Nanobody side-chain swaps against ferrous iron transport protein A

The starting design is a 118-residue nanobody set against one face of ferrous iron transport protein A.

Target: MRRRHRGGRRGHQHGHGKARDLYGACVGKQYTVEEVPATALLSCLGICPKSVVRKKYCYRMGGPVLLQVGSREVAVGKDIASQIIVREV

Starting design: EVQLQESGGGLVQAGGSLRLSCAASGSSGSFFLMGWYRQAPGKQREVVAVINNDGGTDYVDSVKGRFTISRDNAKNTVYLQMNSLKPEDTAVYYCNVYRMDEVWESEWGKGTLVTVSS

Folding the sequences together gives this model.
């Protein structure tokens, strides 16, 4: 073994917020993207691991999520948004 | 690529009515969600009303009871019936449409101007 546990990983500490899917995440907050489904379109729009996005709106009836990604506004359909894992900044 | 064309805006006195239409072309499929949005001068664009493919609707509180969203799936067209208009409803109105499994950068058309005079 030369992979060491860091002290903060013994179950008593987490980073910012819990990881959760983007579709279920709270509106109005900024998130760091942790996981994305495989699609070239997400990365072309700046939605990739370690990116920061702001969730601007989610249509209550299963519609897309609206994100601010830098200077872009990006709409992400429910199926795809449910596969994107984020953590509150 | 989807092309959106808003129409039906105009000048109307308070208490009057207008019906907005938006046809979506350039796509062979149906859309999961269609919606109307508006942007007043100096303000951010806000959601006005949305309708899903099952007919479920949602509205911003300020228009509930006055505006009705509807859609015609055969024509890929969304409508907004606006009754009892108020000067506060003055804005450029935009539509948008999307499928559940898509990702795209939001592109907004020119919109259709609604001006409500007192």
């Amino acid at each position: 073994m030369r992979r060491r546990h860091r002290g903060g990983r013994r179950g008593h500490q987490h980073g910012h917020g819990k990881a959760r899917d983007l579709y279920g995440a709270c509106v109005g907050k900024q998130y760091t993207v942790e996981e994305v489904p495989a699609t070239a379109l997400l990365s072309c729009l700046g939605i990739c691991p370690k990116s920061v996005v702001r969730k601007k709106y989610c249509y209550r009836m299963g519609g897309p999520v609206l994100l601010q990604v830098g200077s872009r506004e990006v709409a992400v359909g429910k199926d795809i948004a449910s596969q994107i894992i984020v953590r509150e900044v | 690529e989807v092309q959106l064309q808003e129409s039906g805006g105009g000048l109307v006195q308070a208490g009057g009515s207008l019906r907005l239409s938006c046809a979506a072309s350039g796509s062979s499929g149906s859309f999961f969600l269609m919606g109307w949005y508006r942007q007043a001068p100096g303000k951010q664009r806000e959601v006005v009303a949305v309708i899903n493919n099952d007919g479920g609707t949602d509205y911003v509180d300020s228009v509930k009871g006055r505006f009705t969203i509807s859609r015609d799936n055969a024509k890929n067209t969304v409508y907004l019936q606006m009754n009892s208009l108020k000067p506060e409803d003055t804005a450029v109105y935009y539509c948008n449409v999307y499928r559940m499994d898509e990702v795209w950068e939001s592109e907004w058309g020119k919109g259709t101007l609604v001006t409500v005079s007192s």

Numbering runs sequentially along each chain, without an antibody scheme. All structures are computed, and each change in binding is a model's prediction of interface quality, not a measurement.

The binder's CDR3 lies along a target strand, with the backbones of Glu102, Trp104 and Ser106 hydrogen-bonded to target Gly77, Ala75 and Glu73. Binder Val103 reaches a hydrophobic patch of target Leu42, Leu45, Val76 and Ile80. Binder Leu33, Tyr37, Val47, Val50 and Tyr98 gather around target Tyr59, and in the adjoining target loop Arg60 forms a salt bridge with binder Asp58. Every swap is in the binder, and each candidate is compared with the working design, the best so far.

1. Gly56Ser + Tyr98Phe + Ser106Ala scores level with the working design, which is kept. Ser56, like glycine, only grazes target Met61. Phe98 holds on to target Tyr59 and Pro64 and trades Gly63 for Ala75. Ala106 loses the side-chain hydrogen bond to target Glu73 but keeps the backbone one, so neither original hydroxyl seems essential.

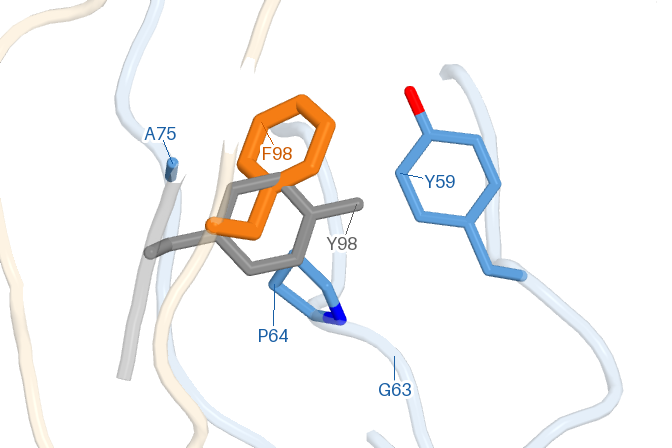
Tyr98Phe near target Tyr59, Gly63, Pro64 and Ala75, with the old side chain gray, the new one orange and target residues blue. Each close-up shows one of several predicted models, with close polar atoms joined by dashes; a bond that most other predictions lack is treated as absent in the text.

2. Asp58Ser + Asp101Glu + Glu105Gln is disfavored by the calculation, and the complex has no reliable arrangement. Asp58 pairs with target Arg60, Glu105 rests against target Arg72, and Asp101 is peripheral. Removing two negative charges beside arginines may be the cost, though the swaps cannot be separated.

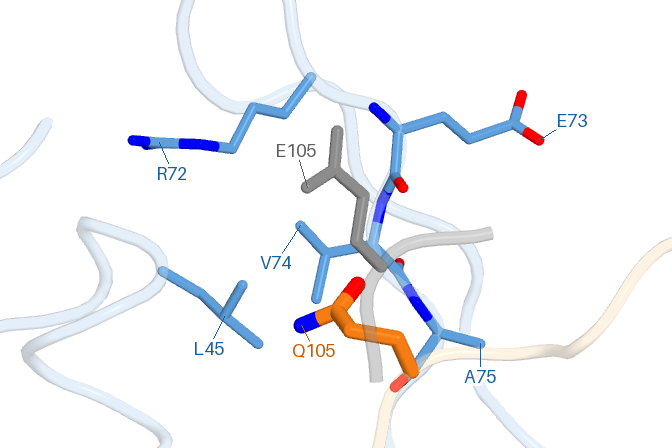
Glu105Gln, overlaid on the working pose, near target Arg72, Glu73 and Val74.

3. Asp101Tyr + Val103Phe scores below the working design. The model cannot place this candidate with confidence. Asp101 only brushes target Asp79 and Ile80, whereas Val103 sits against the hydrophobic patch, where a phenyl ring may be too bulky.

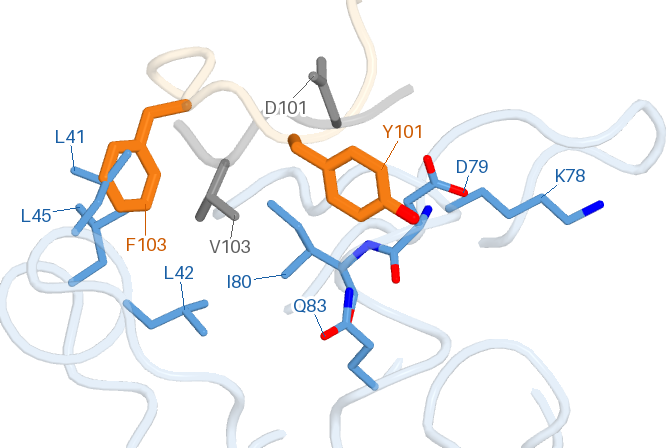
Val103Phe and Asp101Tyr, overlaid on the working pose, near target Leu42, Leu45, Asp79 and Ile80.

4. The calculation disfavors Ile51Pro + Tyr98Asp + Arg99Thr and leaves its placement uncertain. Ile51 and Arg99 have little or no target contact, but Tyr98 covers target Tyr59, Gly63 and Pro64. A carboxylate is a poor match for that largely nonpolar surface, and Pro51 could also disturb the binder's own fold.

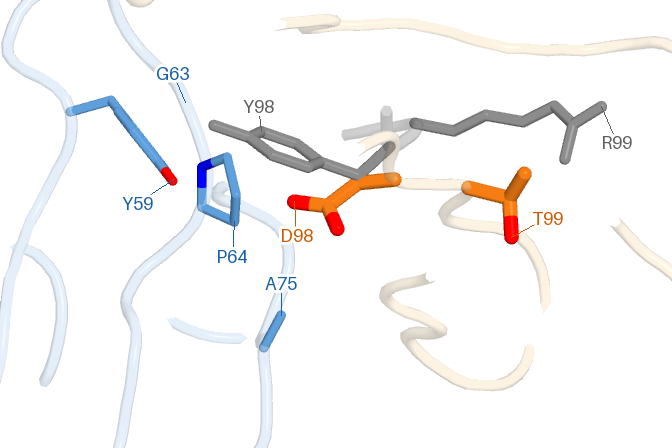
Tyr98Asp and Arg99Thr, overlaid on the working pose, near target Tyr59, Gly63, Pro64 and Ala75.

5. Phe32Ser + Asp58Leu leaves the score about where it was, and is not carried forward. Ser32 keeps only a trace of the ring's contact with target Gly62, and Leu58 gives up the salt bridge to target Arg60. Binder Asn52 replaces Val50 against target Met61. The salt bridge thus appears dispensable here, which weakens part of the charge explanation for candidate 2.

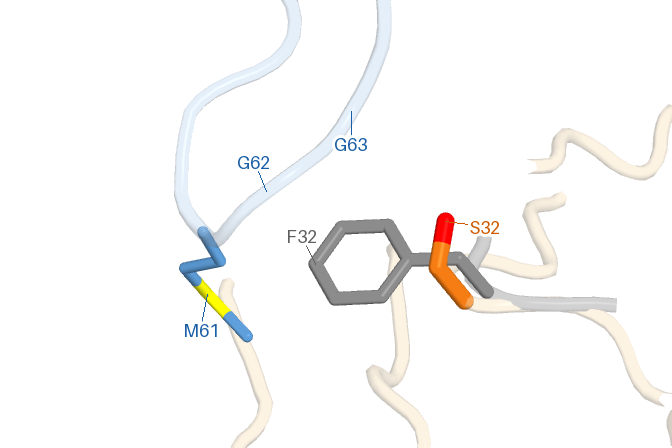
Phe32Ser beside target Met61, Gly62 and Gly63.

6. Gly56Phe + Tyr59Lys + Val103Pro scores below the working design, without a dependable pose. Binder Gly56 and binder Tyr59 only skim the target loop. Val103 is the better suspect, since proline would alter its fit to the hydrophobic patch and constrain the backbone between two residues that pair with the target.

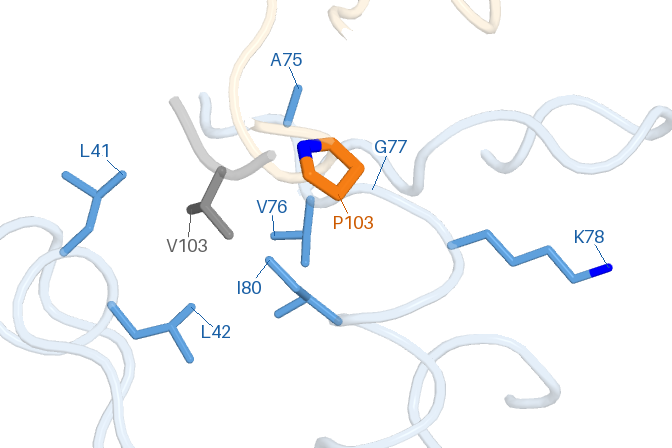
Val103Pro, overlaid on the working pose, near target Leu41, Leu42, Val76 and Ile80.

7. Leu33Tyr + Tyr98Leu + Glu102Pro is disfavored, and no trustworthy complex emerges. Leu33 and Tyr98 both lean on target Tyr59, while Glu102 makes a backbone hydrogen bond with target Gly77. Proline has no amide hydrogen and restricts the chain, so it could disrupt this pairing, but any of the three swaps may contribute.

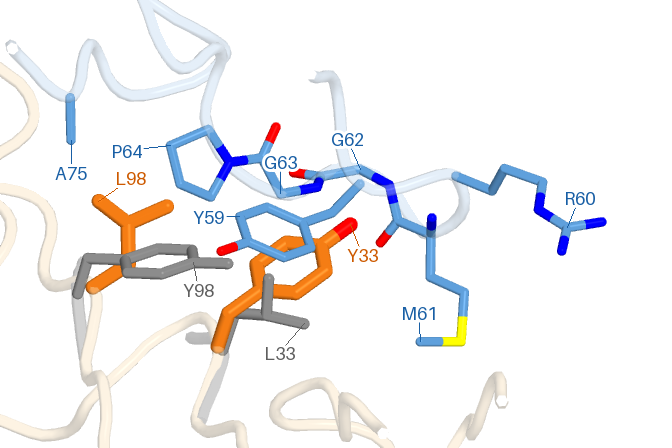
Leu33Tyr and Tyr98Leu, overlaid on the working pose, near target Tyr59, Arg60, Gly63 and Pro64.

8. Gly56Leu + Met100Asn scores on a par with the working design, which stays. Leu56 makes fuller contact with target Met61. Asn100 keeps the backbone bond to target Lys78 and adds a hydrogen bond to the backbone of target Gly62, but loses methionine's packing against target Lys78 and Asp79 and its backbone bond to the latter. Gains and losses may cancel.

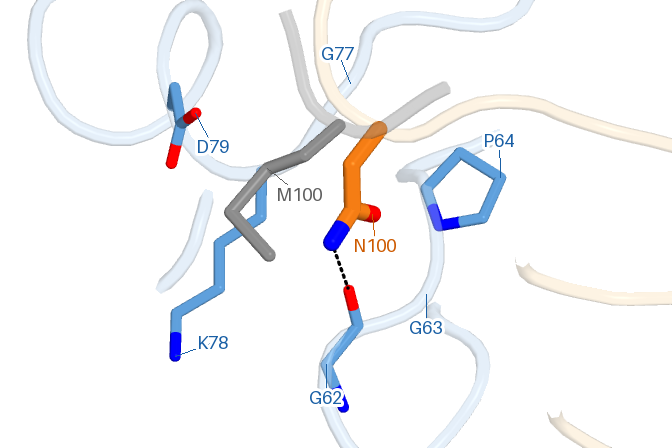
Met100Asn among target Gly62, Gly63, Lys78 and Asp79.

9. Leu33Asn + Glu102Ala + Trp104Ala scores above the starting design and becomes the working design. Asn33 exchanges contact with target Tyr59 for a hydrogen bond to the backbone of target Gly62, which binder Phe32 no longer rests against. Ala102 and Ala104 preserve the backbone bonds to target Gly77 and Ala75, although the indole's packing is gone. These two positions seem to work through their main chain, but the source of the gain is not isolated.

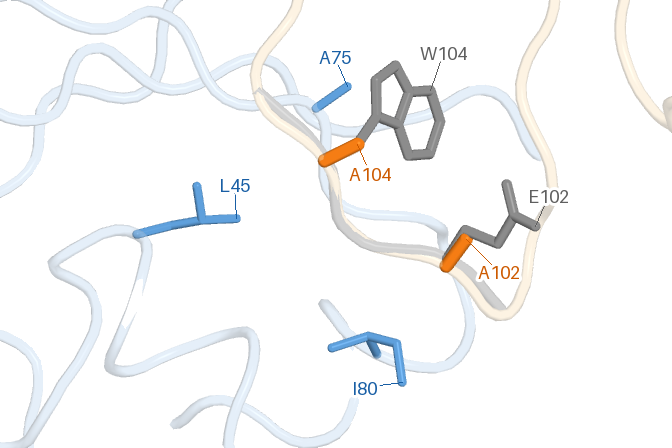
Trp104Ala and Glu102Ala near target Leu45, Ala75 and Ile80.

10. Gly56Ala + Asp58Tyr + Arg99Lys scores far below the new working design, with its position on the target unresolved. Gly56 and Arg99 are marginal contacts, while Asp58 meets target Arg60 and Met61. Tyrosine removes a charge and adds bulk there, yet Leu58 was tolerated earlier, so the lost salt bridge is an incomplete explanation.

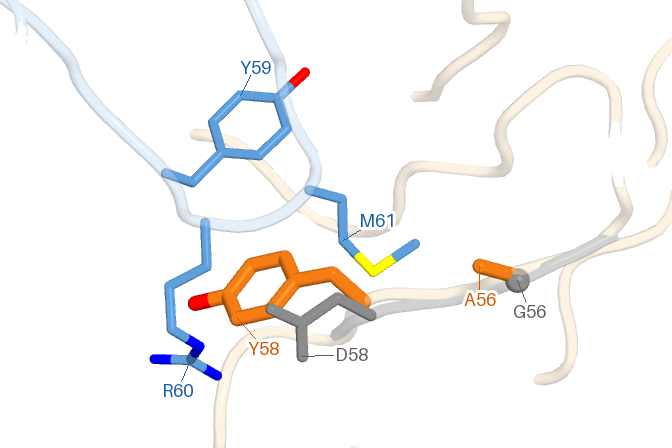
Asp58Tyr and Gly56Ala, overlaid on the working pose, near target Tyr59, Arg60 and Met61.

11. Asp58Val + Ser106Lys is strongly disfavored and yields no settled pose. Valine cannot form the salt bridge to target Arg60, and lysine replaces a small residue bonded to target Glu73. Although lysine might be expected to pair with that glutamate, no such benefit is apparent in this combination.

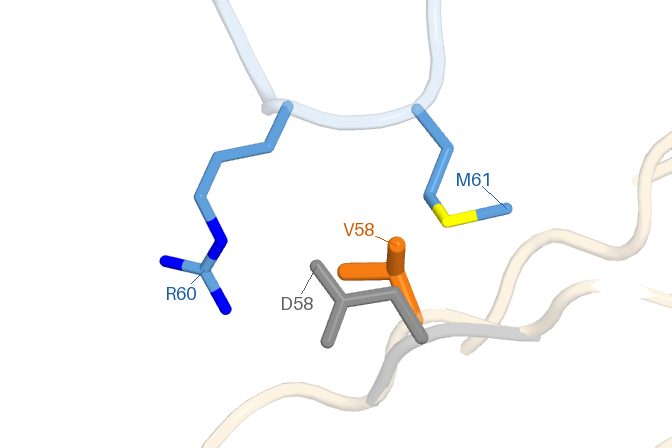
Asp58Val, overlaid on the working pose, beside target Arg60 and Met61.

12. Glu105Tyr + Ser106Gly falls far below the working design, and its docking is uncertain. Tyrosine removes the acid next to target Arg72, and glycine removes the hydroxyl that bonds to target Glu73. Since Ala106 was tolerated, any harm from glycine more plausibly reflects a looser backbone or the lack of any side chain.

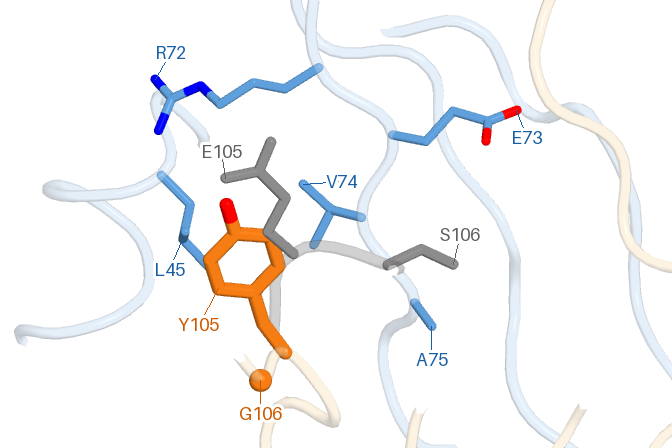
Glu105Tyr and Ser106Gly near target Arg72, Glu73, Val74 and Ala75.

13. The calculation strongly disfavors Tyr98Pro + Ala102Val, finding no convincing placement. In the working design Tyr98 lies against target Pro64 and Ala75, and Ala102 pairs with target Gly77. Valine can still make backbone bonds, so proline, which removes the ring and may distort the base of CDR3, is the likelier cause.

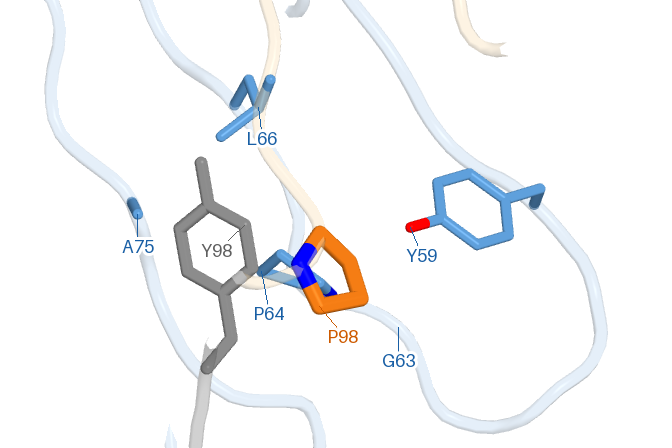
Tyr98Pro, overlaid on the working pose, near target Tyr59, Pro64, Leu66 and Ala75.

14. Asn33Phe + Ser106Asp scores far below the working design, again without a reliable pose. Phenylalanine cannot reproduce the side-chain hydrogen bond from Asn33 to target Gly62. Aspartate puts a negative charge where serine bonds to target Glu73, and repulsion is plausible.

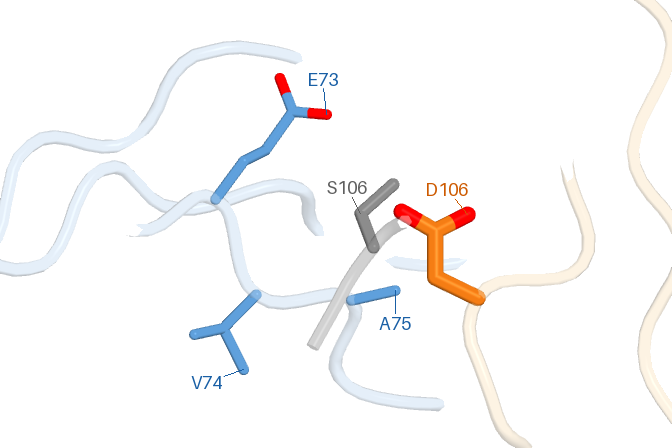
Ser106Asp, overlaid on the working pose, beside target Glu73, Val74 and Ala75.

15. Asn33Ala + Ser106Gly is heavily disfavored, and the model is unsure where it sits. Both swaps delete polar groups, one bonded to target Gly62 and the other to target Glu73, and offer little packing in return. A second large drop with Gly106 adds to the suspicion against it, though it is never tested alone.

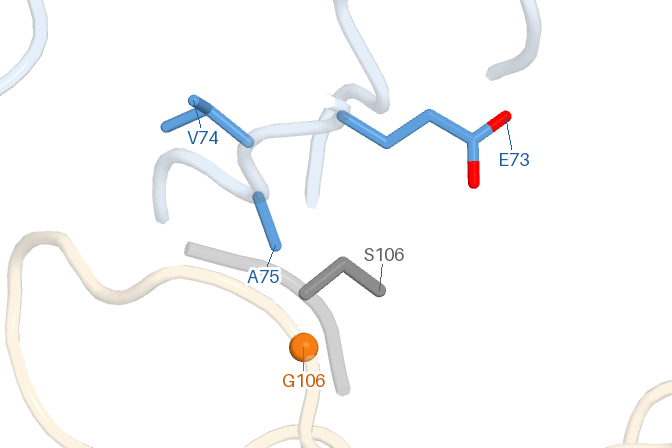
Ser106Gly beside target Glu73, Val74 and Ala75.

16. Asn52Asp + Ser106Glu ends up far below the working design, with no well-defined complex. Asn52 has only a glancing contact with target Met61. Glu106, like Asp106 before it, would bring an acid up against target Glu73, which seems the more likely problem.

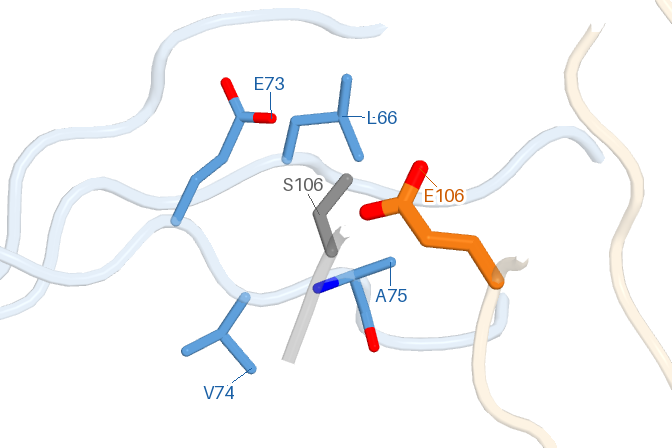
Ser106Glu, overlaid on the working pose, near target Leu66, Glu73, Val74 and Ala75.

17. Val50Tyr + Asp101Gln is strongly disfavored by the calculation, which cannot position it reliably. Asp101 lies at the fringe, by target Asp79 and Ile80. Val50 sits directly against target Met61, and a much larger ring could crowd that loop.

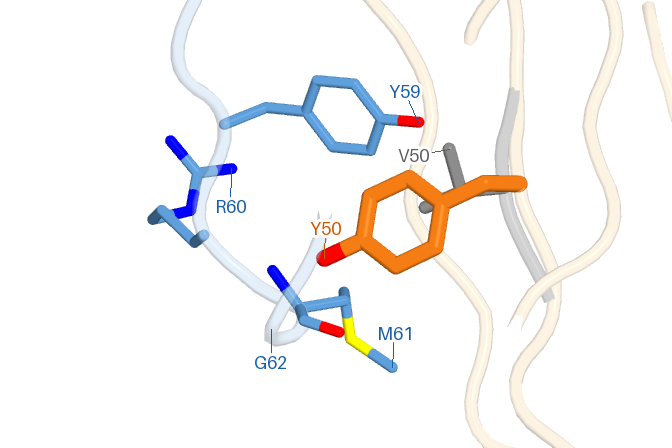
Val50Tyr, overlaid on the working pose, near target Tyr59, Arg60, Met61 and Gly62.

18. Asn33Tyr + Thr57Val scores far above the working design and replaces it. Where asparagine bonded only to target Gly62, Tyr33 lies along the target from Tyr59 through Pro64 and hydrogen-bonds to the Arg60 backbone. Binder Phe32 returns to target Gly62 and binder Asn52 bonds to the backbone of target Met61, while binder Trp108 loses a hydrogen bond to target Glu73. Val57, like threonine, only grazes target Met61. The contacts therefore point to tyrosine, whose ring and hydroxyl suit a loop with exposed backbone, although the two swaps are not tested apart.

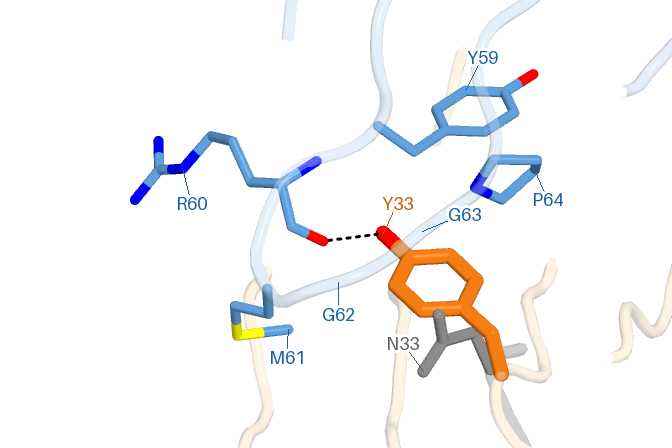
Asn33Tyr along target Tyr59, Arg60, Met61, Gly62, Gly63 and Pro64.

19. Tyr98Leu + Ser106Leu is favored by the calculation and is carried forward. Leu98 keeps target Tyr59 and Ala75 but leaves Pro64. Leu106 retains the backbone bond to target Glu73 and replaces the hydroxyl's bond with wider packing that takes in target Leu66, Val74 and Ala75, suggesting that this surface suits a nonpolar side chain. The pose also shifts. Binder Tyr33, Tyr37 and Gln44 gain hydrogen bonds to the target's Gly63 backbone, Tyr59 and Arg54 respectively, while Phe32 leaves target Gly62 and Tyr33 draws away from target Met61 and Gly62. Tyr33 and Leu98 also appeared in candidate 7, so that drop probably came from Pro102 or the different surrounding sequence.

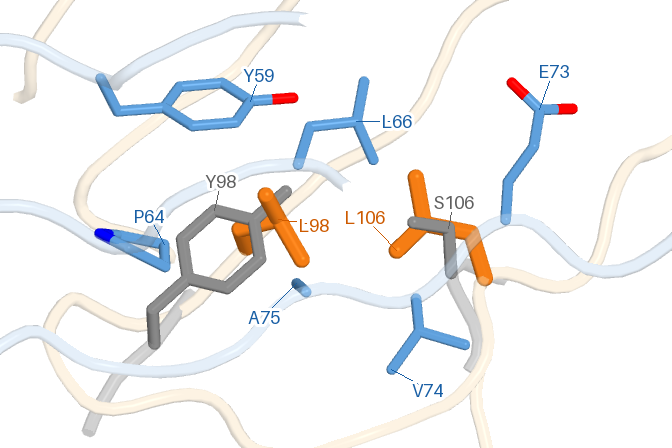
Ser106Leu and Tyr98Leu near target Tyr59, Leu66, Glu73, Val74 and Ala75.

Candidate 19 is the best design overall. It carries Leu33Tyr + Thr57Val + Tyr98Leu + Glu102Ala + Trp104Ala + Ser106Leu, scores far above the start and has a confidently predicted interface.

Final design: EVQLQESGGGLVQAGGSLRLSCAASGSSGSFFYMGWYRQAPGKQREVVAVINNDGGVDYVDSVKGRFTISRDNAKNTVYLQMNSLKPEDTAVYYCNVLRMDAVAELEWGKGTLVTVSS

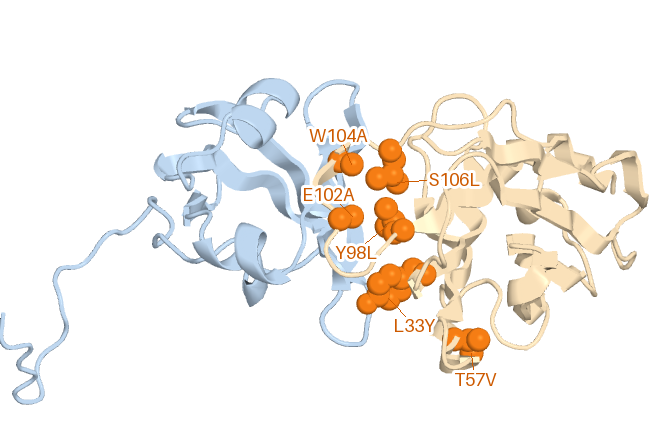
The whole final complex, with the target pale blue, the binder pale orange and side chains that differ from the start as orange spheres.

For this target, the predictions favor a CDR3 whose backbone pairs with target Gly77, Ala75 and Glu73 through binder positions 102, 104 and 106. Alanine is enough at 102 and 104. Between them, a compact hydrophobic valine at 103 meets target Leu41 and Ile80 in the final pose, and Glu105 stays beside target Arg72. Leucine suits 106, where it reaches target Leu66, and a nonpolar side chain such as leucine suits 98, against target Tyr59 and Ala75.

At the target's Arg60 loop, the predictions favor tyrosine at binder position 33, combining broad packing with hydrogen bonds to the target backbone. Binder Val47 and Val50 rest against target Tyr57, and Asp58 ends up hydrogen-bonded to that residue instead of paired with target Arg60. The binder framework adds polar contacts, with Tyr37 to target Tyr59, Gln44 to target Arg54, and Arg45 and Trp108 to target Glu73.

The choices to avoid are less certain, because each was tested alongside other swaps. The calculation disfavors candidates with proline at 98, 102 or 103, aspartate at 98, an aromatic ring at 50 or 103, and glycine or a charged side chain at 106.